# Nanobody substitutions against a Streptococcus S24 family peptidase

The nanobody covered a patch of strands and loops on a Streptococcus S24 family peptidase, where aromatic and aliphatic side chains lay among charged and polar ones. All structures and changes in binding described here came from computation, not measurement.

Target sequence: KNEEETKINEVSEDIIQLYSYDYYDHPASAGTGQYLNDVRVERIELPVDIDADFVIPIKGDSMEPDYHDGDLVFIQTSVDLNNGVIGVFNYDGDAYIKQLVIDKEQAYLHSLNPAYKDMPITPETDFRIIGEVVDLYREG

Starting nanobody: EVQLVESGGGLVQAGGSLRLSCAASGSISSVVGMGWYRQAPGKQRVVVASIYRSGRTDYSNSVKGRFTISRDNAKNTVYLQMNSLKPEDTAVYYCWLQFLGGRDYWGQGTQVTVSS

This is the structural model for those sequences.
Amino acid sequence: KNEEETKINEVSEDIIQLYSYDYYDHPASAGTGQYLNDVRVERIELPVDIDADFVIPIKGDSMEPDYHDGDLVFIQTSVDLNNGVIGVFNYDGDAYIKQLVIDKEQAYLHSLNPAYKDMPITPETDFRIIGEVVDLYREG
Amino acid sequence: EVQLVESGGGLVQAGGSLRLSCAASGSISSVVGMGWYRQAPGKQRVVVASIYRSGRTDYSNSVKGRFTISRDNAKNTVYLQMNSLKPEDTAVYYCWLQFLGGRDYWGQGTQVTVSS
Repeated sequence: KNEEETKINEVSEDIIQLYSYDYYDHPASAGTGQYLNDVRVERIELPVDIDADFVIPIKGDSMEPDYHDGDLVFIQTSVDLNNGVIGVFNYDGDAYIKQLVIDKEQAYLHSLNPAYKDMPITPETDFRIIGEVVDLYREG
Repeated sequence: EVQLVESGGGLVQAGGSLRLSCAASGSISSVVGMGWYRQAPGKQRVVVASIYRSGRTDYSNSVKGRFTISRDNAKNTVYLQMNSLKPEDTAVYYCWLQFLGGRDYWGQGTQVTVSS
């Protein structure tokens, strides 16, 4: 028996404070031309205290090397953002994490991974700013 | 489907107060933000105030200190308390719901007229 000898003398208990956030797991567009407004919203707990409005996951590699698939990014919601910020945008009904680039004659969403092409914002684009990435959480 | 029902507009003297309400129903559990825009005659529609899921709020500079946005989550209703109204606040006010994906939704608009 047993095995389960509990060693009392090495108990060092740090109290880990957890903070709750709304987490949006935005599904990929089905490609049917339908807008998908009904995204799952869950509560998650993380050991960091970030002043943010909600959390979403990075999906894919378009923001490499700075952001990896599975990173959790903290979003501060805003209706307007400055040129050059990393944010969350609705582009023709789908949500994207990209860099907003505005110059004198054009606007576009820029992927930090150079394998991806810029996404132009034109008068025909249904484009809306959701918010700015203010921090990230990555394990390991 | 999302429905927005706005109320509370009208005619008021400068310095007076009005309270706008917008009741939302339908598929709204994933809203990221709610708020009010306004459009004065001959002008573009512009943001007035926003409230987000966290309770954080934003205001345009022209209304800070005079307008207060709030929300009653049990009723799915957003309010805009407008105090110290000025003639330049005259506009059609639109309730607005913001979603991460898909499309945003707009109310039908309610007229606010501030007379001097």

Positions are numbered sequentially along each chain, without an antibody numbering scheme. In the binder's first recognition loop, CDR1, V32 rested against target Y24 and F54. In CDR2, R53 and R56 formed salt bridges with target D22 and D53, respectively. In CDR3, L100 sat among target Y24, H26, A95 and I130, while D104 paired with target R128. Each variant was built on the incumbent, the best binder so far.

## 1. Positions 50, 53 and 100

Substituting S to A at position 50, R to Y at 53 and L to F at 100 compromised predicted affinity. Binder Y53 lost the arginine's salt bridge to target D22 and its hydrogen bond to Y24. F100 reached target V39, F54 and I56 but left I130, and position 50 stayed peripheral. The lost charge pair may have outweighed the new packing.

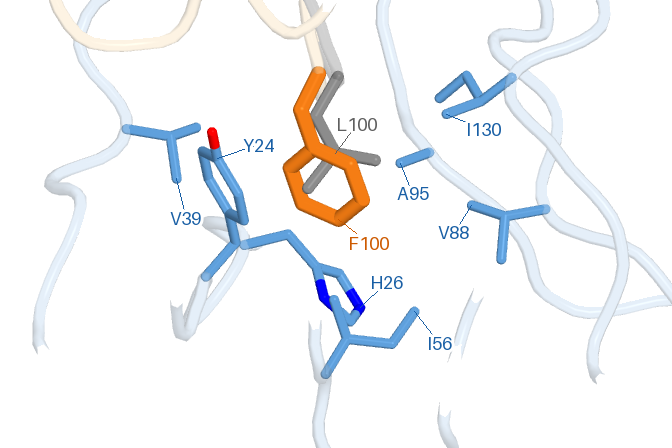
L to F at position 100 near target Y24, I56 and A95, with the old side chain gray, the new one orange and target residues blue. Here and below, any dashes link polar atoms that lie close in one sampled model; only those that persist from model to model count as bonds in the text.

## 2. Positions 100 and 101

The computed binding verdict on L to V at position 100 with G to L at 101 was much worse. Binder L100 had filled a largely hydrophobic site, and the G101 backbone had bonded to target N37. The variant could not be placed reliably, so crowding at position 101 was only a possible explanation.

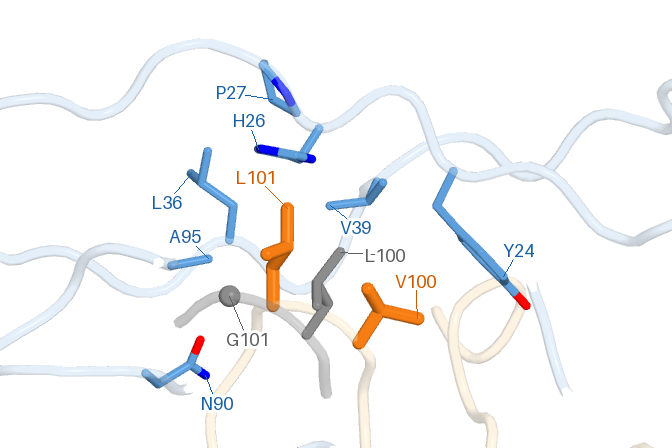
L to V at position 100 and G to L at 101, near target Y24, L36 and N90.

## 3. Positions 50 and 102

The variant with S to D at position 50 and G to S at 102 was a weaker predicted binder than the incumbent. Binder G102 had made backbone hydrogen bonds with target L36, N90, G93 and R128; serine kept only the N90 bond. Position 50 still just grazed target V79, suggesting that the cost lay in losing glycine's backbone freedom.

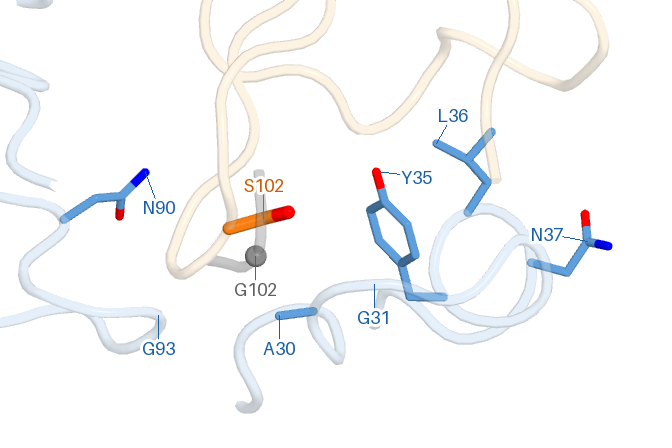
G to S at position 102, near target L36, N90 and G93.

## 4. Positions 98 and 99

Changing Q to F at position 98 and F to P at 99 lowered modelled affinity. Binder position 98 traded a hydrogen bond to the target I129 backbone for packing against T77. P99 bonded to target N90 through its backbone, but both it and G101 lost their hold on target N37. Proline may have constrained the loop unfavorably, though its effect was not isolated.

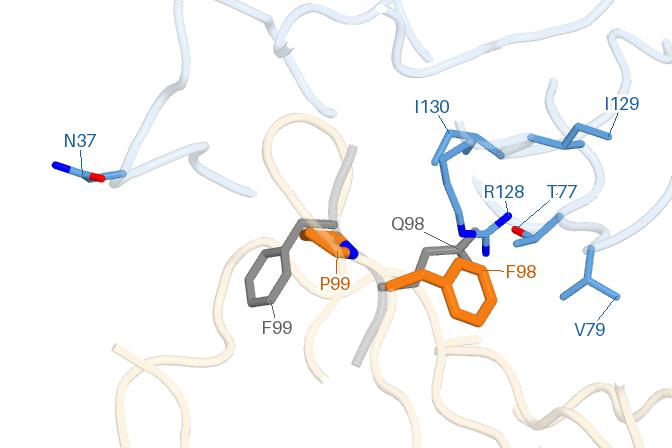
Q to F at position 98 and F to P at 99, near target N37, T77 and I129.

## 5. Positions 98, 101 and 104

For Q to F at position 98, G to T at 101 and D to L at 104, predicted binding worsened sharply. The old binder residues had made polar contacts with target I129, N37 and R128, respectively. No dependable complex emerged, but leucine could not have replaced the aspartate's salt bridge.

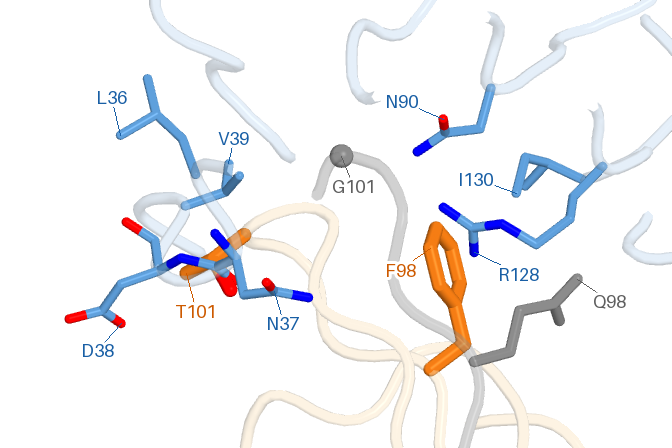
G to T at position 101 and Q to F at 98, laid onto the earlier design's pose near target N37, N90 and R128.

## 6. Positions 32 and 58

Set against the incumbent, the variant with V to L at position 32 and D to E at 58 was a stronger predicted binder. Binder L32 kept the packing against target Y24 and F54. Where D58 had only brushed target T77, E58 lay against target S78 and hydrogen-bonded to it. Glutamate's extra reach plausibly helped, although binder Q98 lost its bond to target I129. Both substitutions were carried forward.

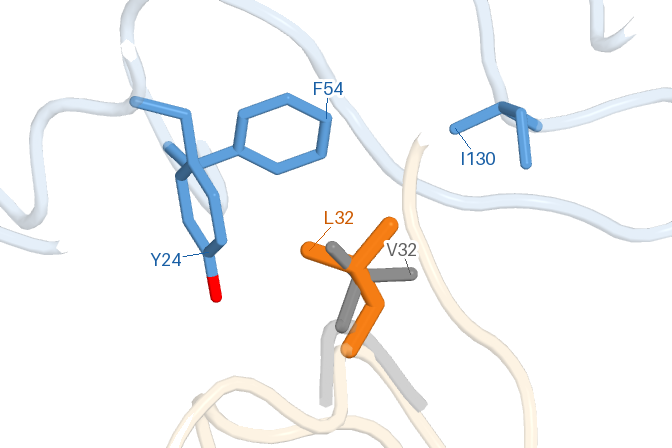
V to L at position 32, beside target Y24, F54 and I130.

## 7. Positions 103 and 104

Substituting R to Y at position 103 and D to N at 104 severely compromised predicted affinity. In the new incumbent, binder R103 scarcely met target R128, whereas D104 formed a salt bridge with it. Asparagine has a similar size but no charge, making that bridge the likelier loss, though there was no reliable structure to check.

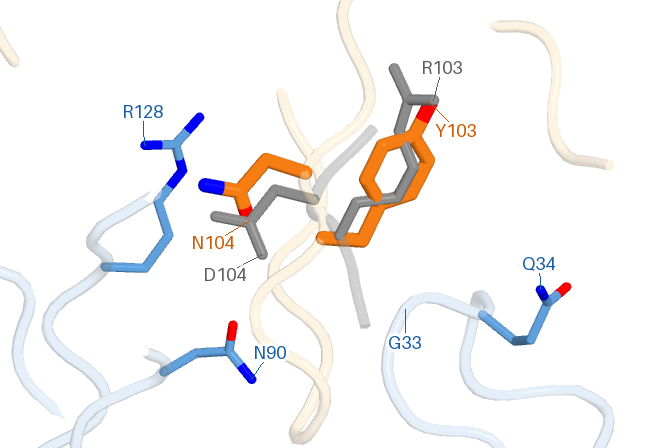
R to Y at position 103 and D to N at 104, near target Q34, N90 and R128.

## 8. Positions 52 and 100

The computed verdict on Y to I at position 52 with L to F at 100 was weaker binding. Binder I52 retained target T77 and added D53, while F100 spread onto target V39, F54, I56 and V88. However, binder S54 lost its hold on target D53, and binder S30 its bond to target Y24. Broader packing apparently failed to repay these polar losses.

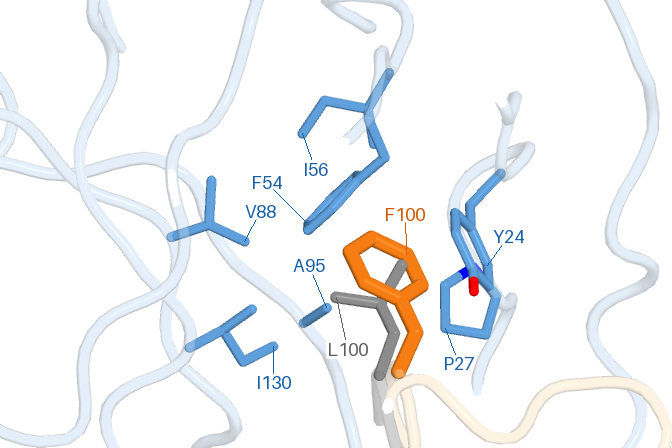
L to F at position 100, among target Y24, F54, I56 and V88.

## 9. Positions 29 and 52

The variant with S to K at position 29 and Y to F at 52 was predicted to bind about as well as the incumbent, which was retained. Binder position 29 remained at the fringe. F52 kept target T77 and extended along S78 and V79, suggesting that the tyrosine hydroxyl was dispensable here.

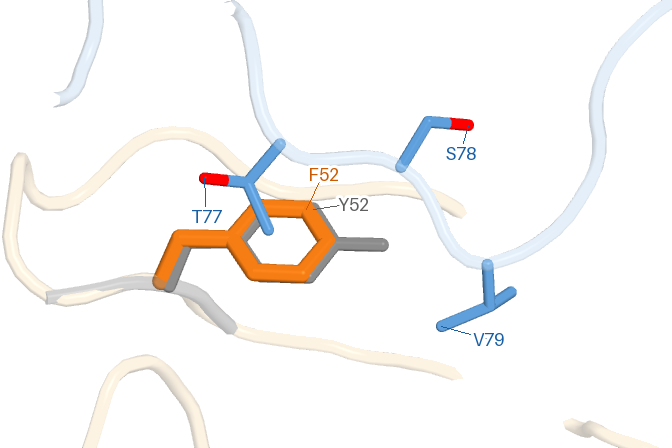
Y to F at position 52, beside target T77, S78 and V79.

## 10. Positions 30, 99 and 104

Changing S to K at position 30, F to Q at 99 and D to W at 104 greatly reduced expected affinity. Binder S30 had hydrogen-bonded to target Y24 and N37, and F99 had leaned on that same asparagine. Tryptophan also removed the charge facing target R128. Without a trustworthy pose, these effects could not be separated.

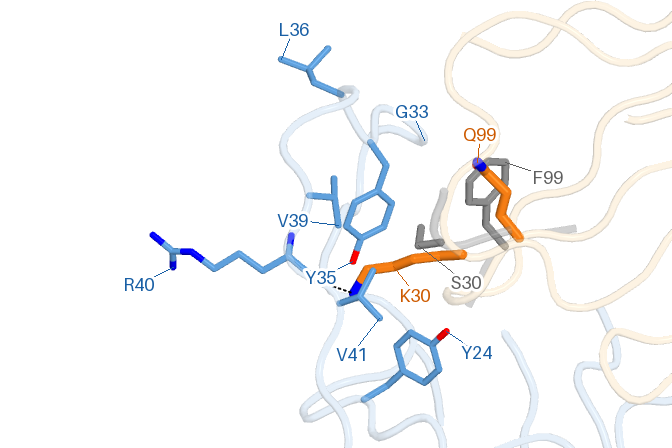
S to K at position 30 and F to Q at 99, near target Y24, L36 and V39.

## 11. Positions 32, 101 and 104

With L to N at position 32, G to N at 101 and D to L at 104, modelled binding became far worse. In the incumbent's geometry, these would put a polar amide against the rings of target Y24 and F54, and a hydrocarbon against target R128. Both mismatches were plausible causes, but the variant's placement was uncertain.

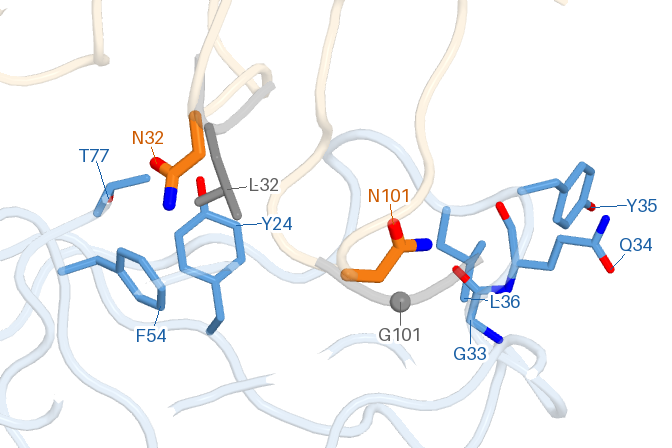
G to N at position 101 and L to N at 32, laid onto the earlier design's pose near target Y24, L36 and F54.

## 12. Positions 53 and 100

The variant with R to T at position 53 and L to I at 100 was a weaker predicted binder than the incumbent. Binder I100 added target V39, I56 and V88 to its neighbors, but short, neutral T53 could not form a salt bridge with target D22. As in variant 1, losing the arginine seemed to outweigh added packing.

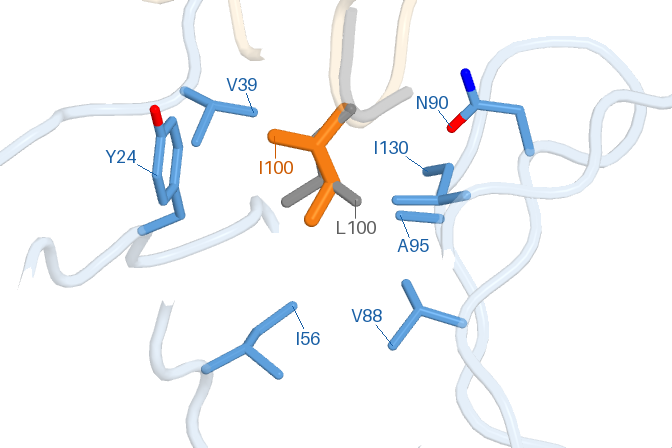
L to I at position 100, among target Y24, I56, V88 and I130.

## 13. Positions 58 and 104

Substituting E to G at position 58 and D to Y at 104 cut predicted affinity steeply. The binder gave up the carboxylates that had engaged target S78 and R128. Either loss could have mattered, and no convincing bound arrangement was found.

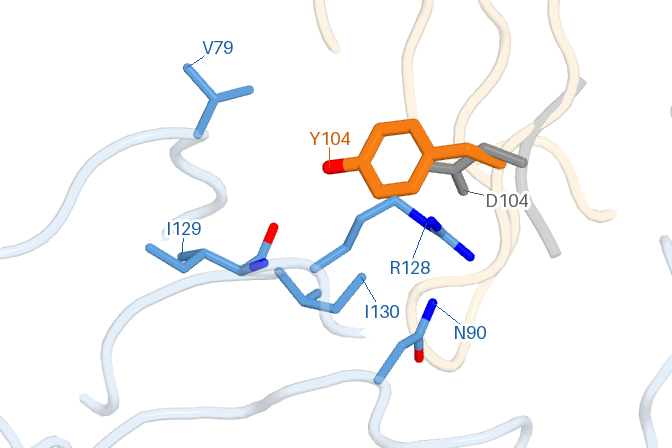
D to Y at position 104, laid onto the earlier design's pose near target V79, N90 and R128.

## 14. Positions 31, 32 and 99

The computed binding verdict on V to A at position 31, L to I at 32 and F to Y at 99 was steady, and the incumbent stayed. Binder A31 made a backbone hydrogen bond to target Y24, and I32 kept target Y24 and F54 while adding I130. Y99 loosened from target N37. Small gains and losses may have cancelled.

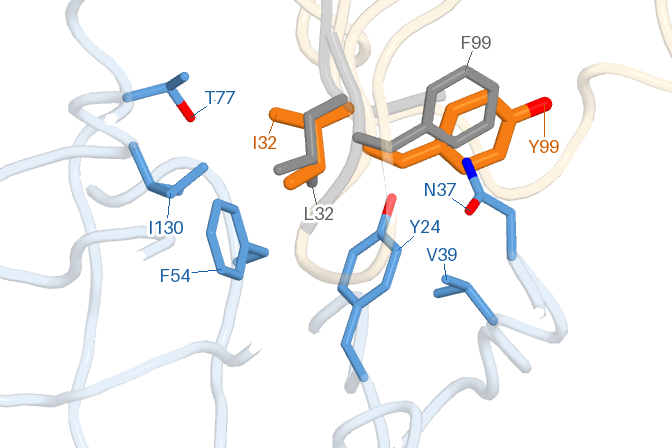
L to I at position 32 and F to Y at 99, near target Y24, N37, F54 and I130.

## 15. Positions 58 and 104

The variant with E to D at position 58 and D to E at 104 was a far weaker predicted binder than the incumbent. Binder D58 lost target S78. E104 kept the salt bridge with target R128, but the nanobody shifted, and its S30 and L32 parted from target Y24. Since both charges were preserved, side-chain length appeared to matter at one or both positions.

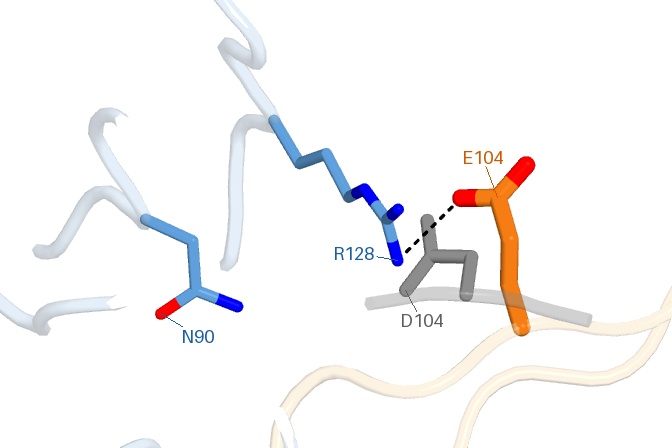
D to E at position 104, beside target N90 and R128.

## 16. Positions 30, 58 and 98

Changing S to F at position 30, E to V at 58 and Q to F at 98 badly compromised modelled affinity. The binder lost the side chains that had hydrogen-bonded to target N37 and S78, whereas Q98 had made little contact. Bulk at position 30 may also have interfered, but the pose was too uncertain to tell.

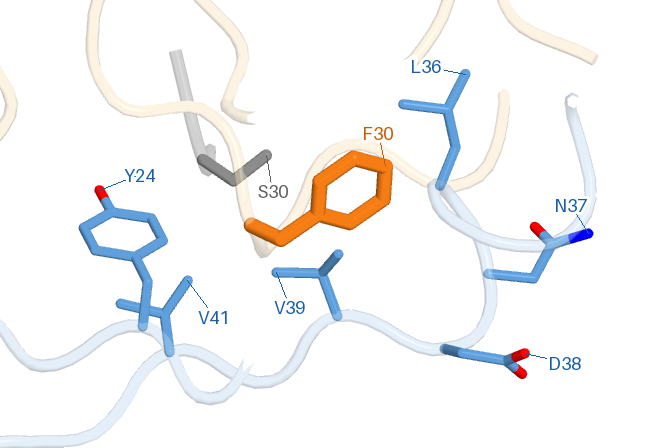
S to F at position 30, near target Y24, N37 and V39.

## 17. Positions 30, 98 and 100

For S to G at position 30, Q to F at 98 and L to F at 100, predicted binding improved, and all three were kept. Binder F98 turned a marginal position into one nestled against target V79, R128 and I130. F100 kept target Y24 and A95 and exchanged I130 for I56 and V88. Binder Y37 and W96 also engaged target R128, although G30 gave up the serine's hydrogen bonds and binder V47 left target V79.

Each phenylalanine had appeared in losing variants, but never together. The rings may have covered the hydrophobic strands jointly, with glycine allowing room to settle; no substitution could be credited alone.

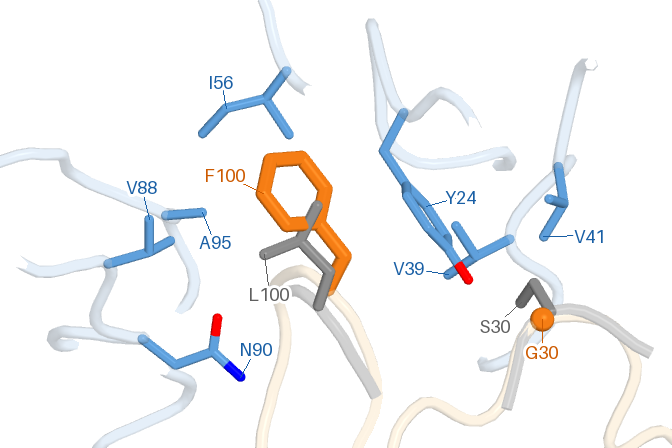
L to F at position 100 and S to G at 30, near target Y24, V39, I56 and V88.

## What the target wanted

Variant 17 was the best overall, with a confidently modelled interface and far better predicted binding than the start. It carried S to G at position 30, V to L at 32, D to E at 58, Q to F at 98 and L to F at 100.

Final nanobody: EVQLVESGGGLVQAGGSLRLSCAASGSISGVLGMGWYRQAPGKQRVVVASIYRSGRTEYSNSVKGRFTISRDNAKNTVYLQMNSLKPEDTAVYYCWLFFFGGRDYWGQGTQVTVSS

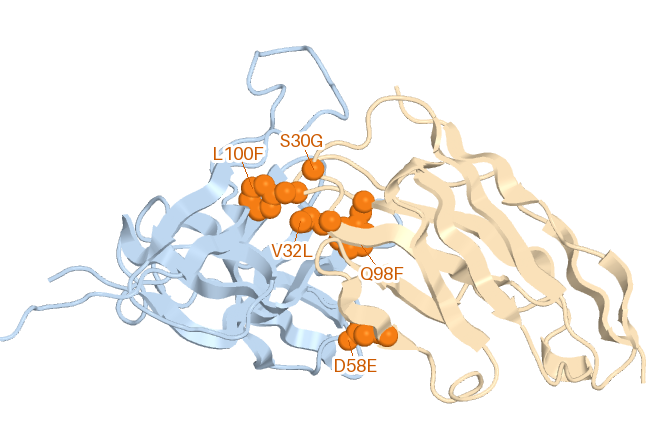
The final complex, with the target pale blue, the binder pale orange and side chains that differ from the start as orange spheres.

The predictions favored a hydrophobic center. It comprised an aliphatic binder residue such as leucine or isoleucine at 32, against target Y24 and F54, and phenylalanines at 98 and 100, over target V79, I130, I56, V88 and A95. Either tyrosine or phenylalanine suited binder position 52, beside target T77.

Around that center, they favored polar partners of suitable charge and reach: binder R53 for target D22, binder S54 and R56 for target D53, binder E58 for target S78, and binder D104 for target R128. Glycines at binder positions 101 and 102 supplied backbone bonds to target N90 and G93.

The predictions argued against replacing binder D104, even with glutamate, removing R53 or E58, adding side chains at 101 or 102, or placing bulk at 30. Each warning came from combined substitutions, so individual costs remained uncertain. Extra packing fared best when the surrounding salt bridges and the CDR2 hydrogen bonds stayed intact.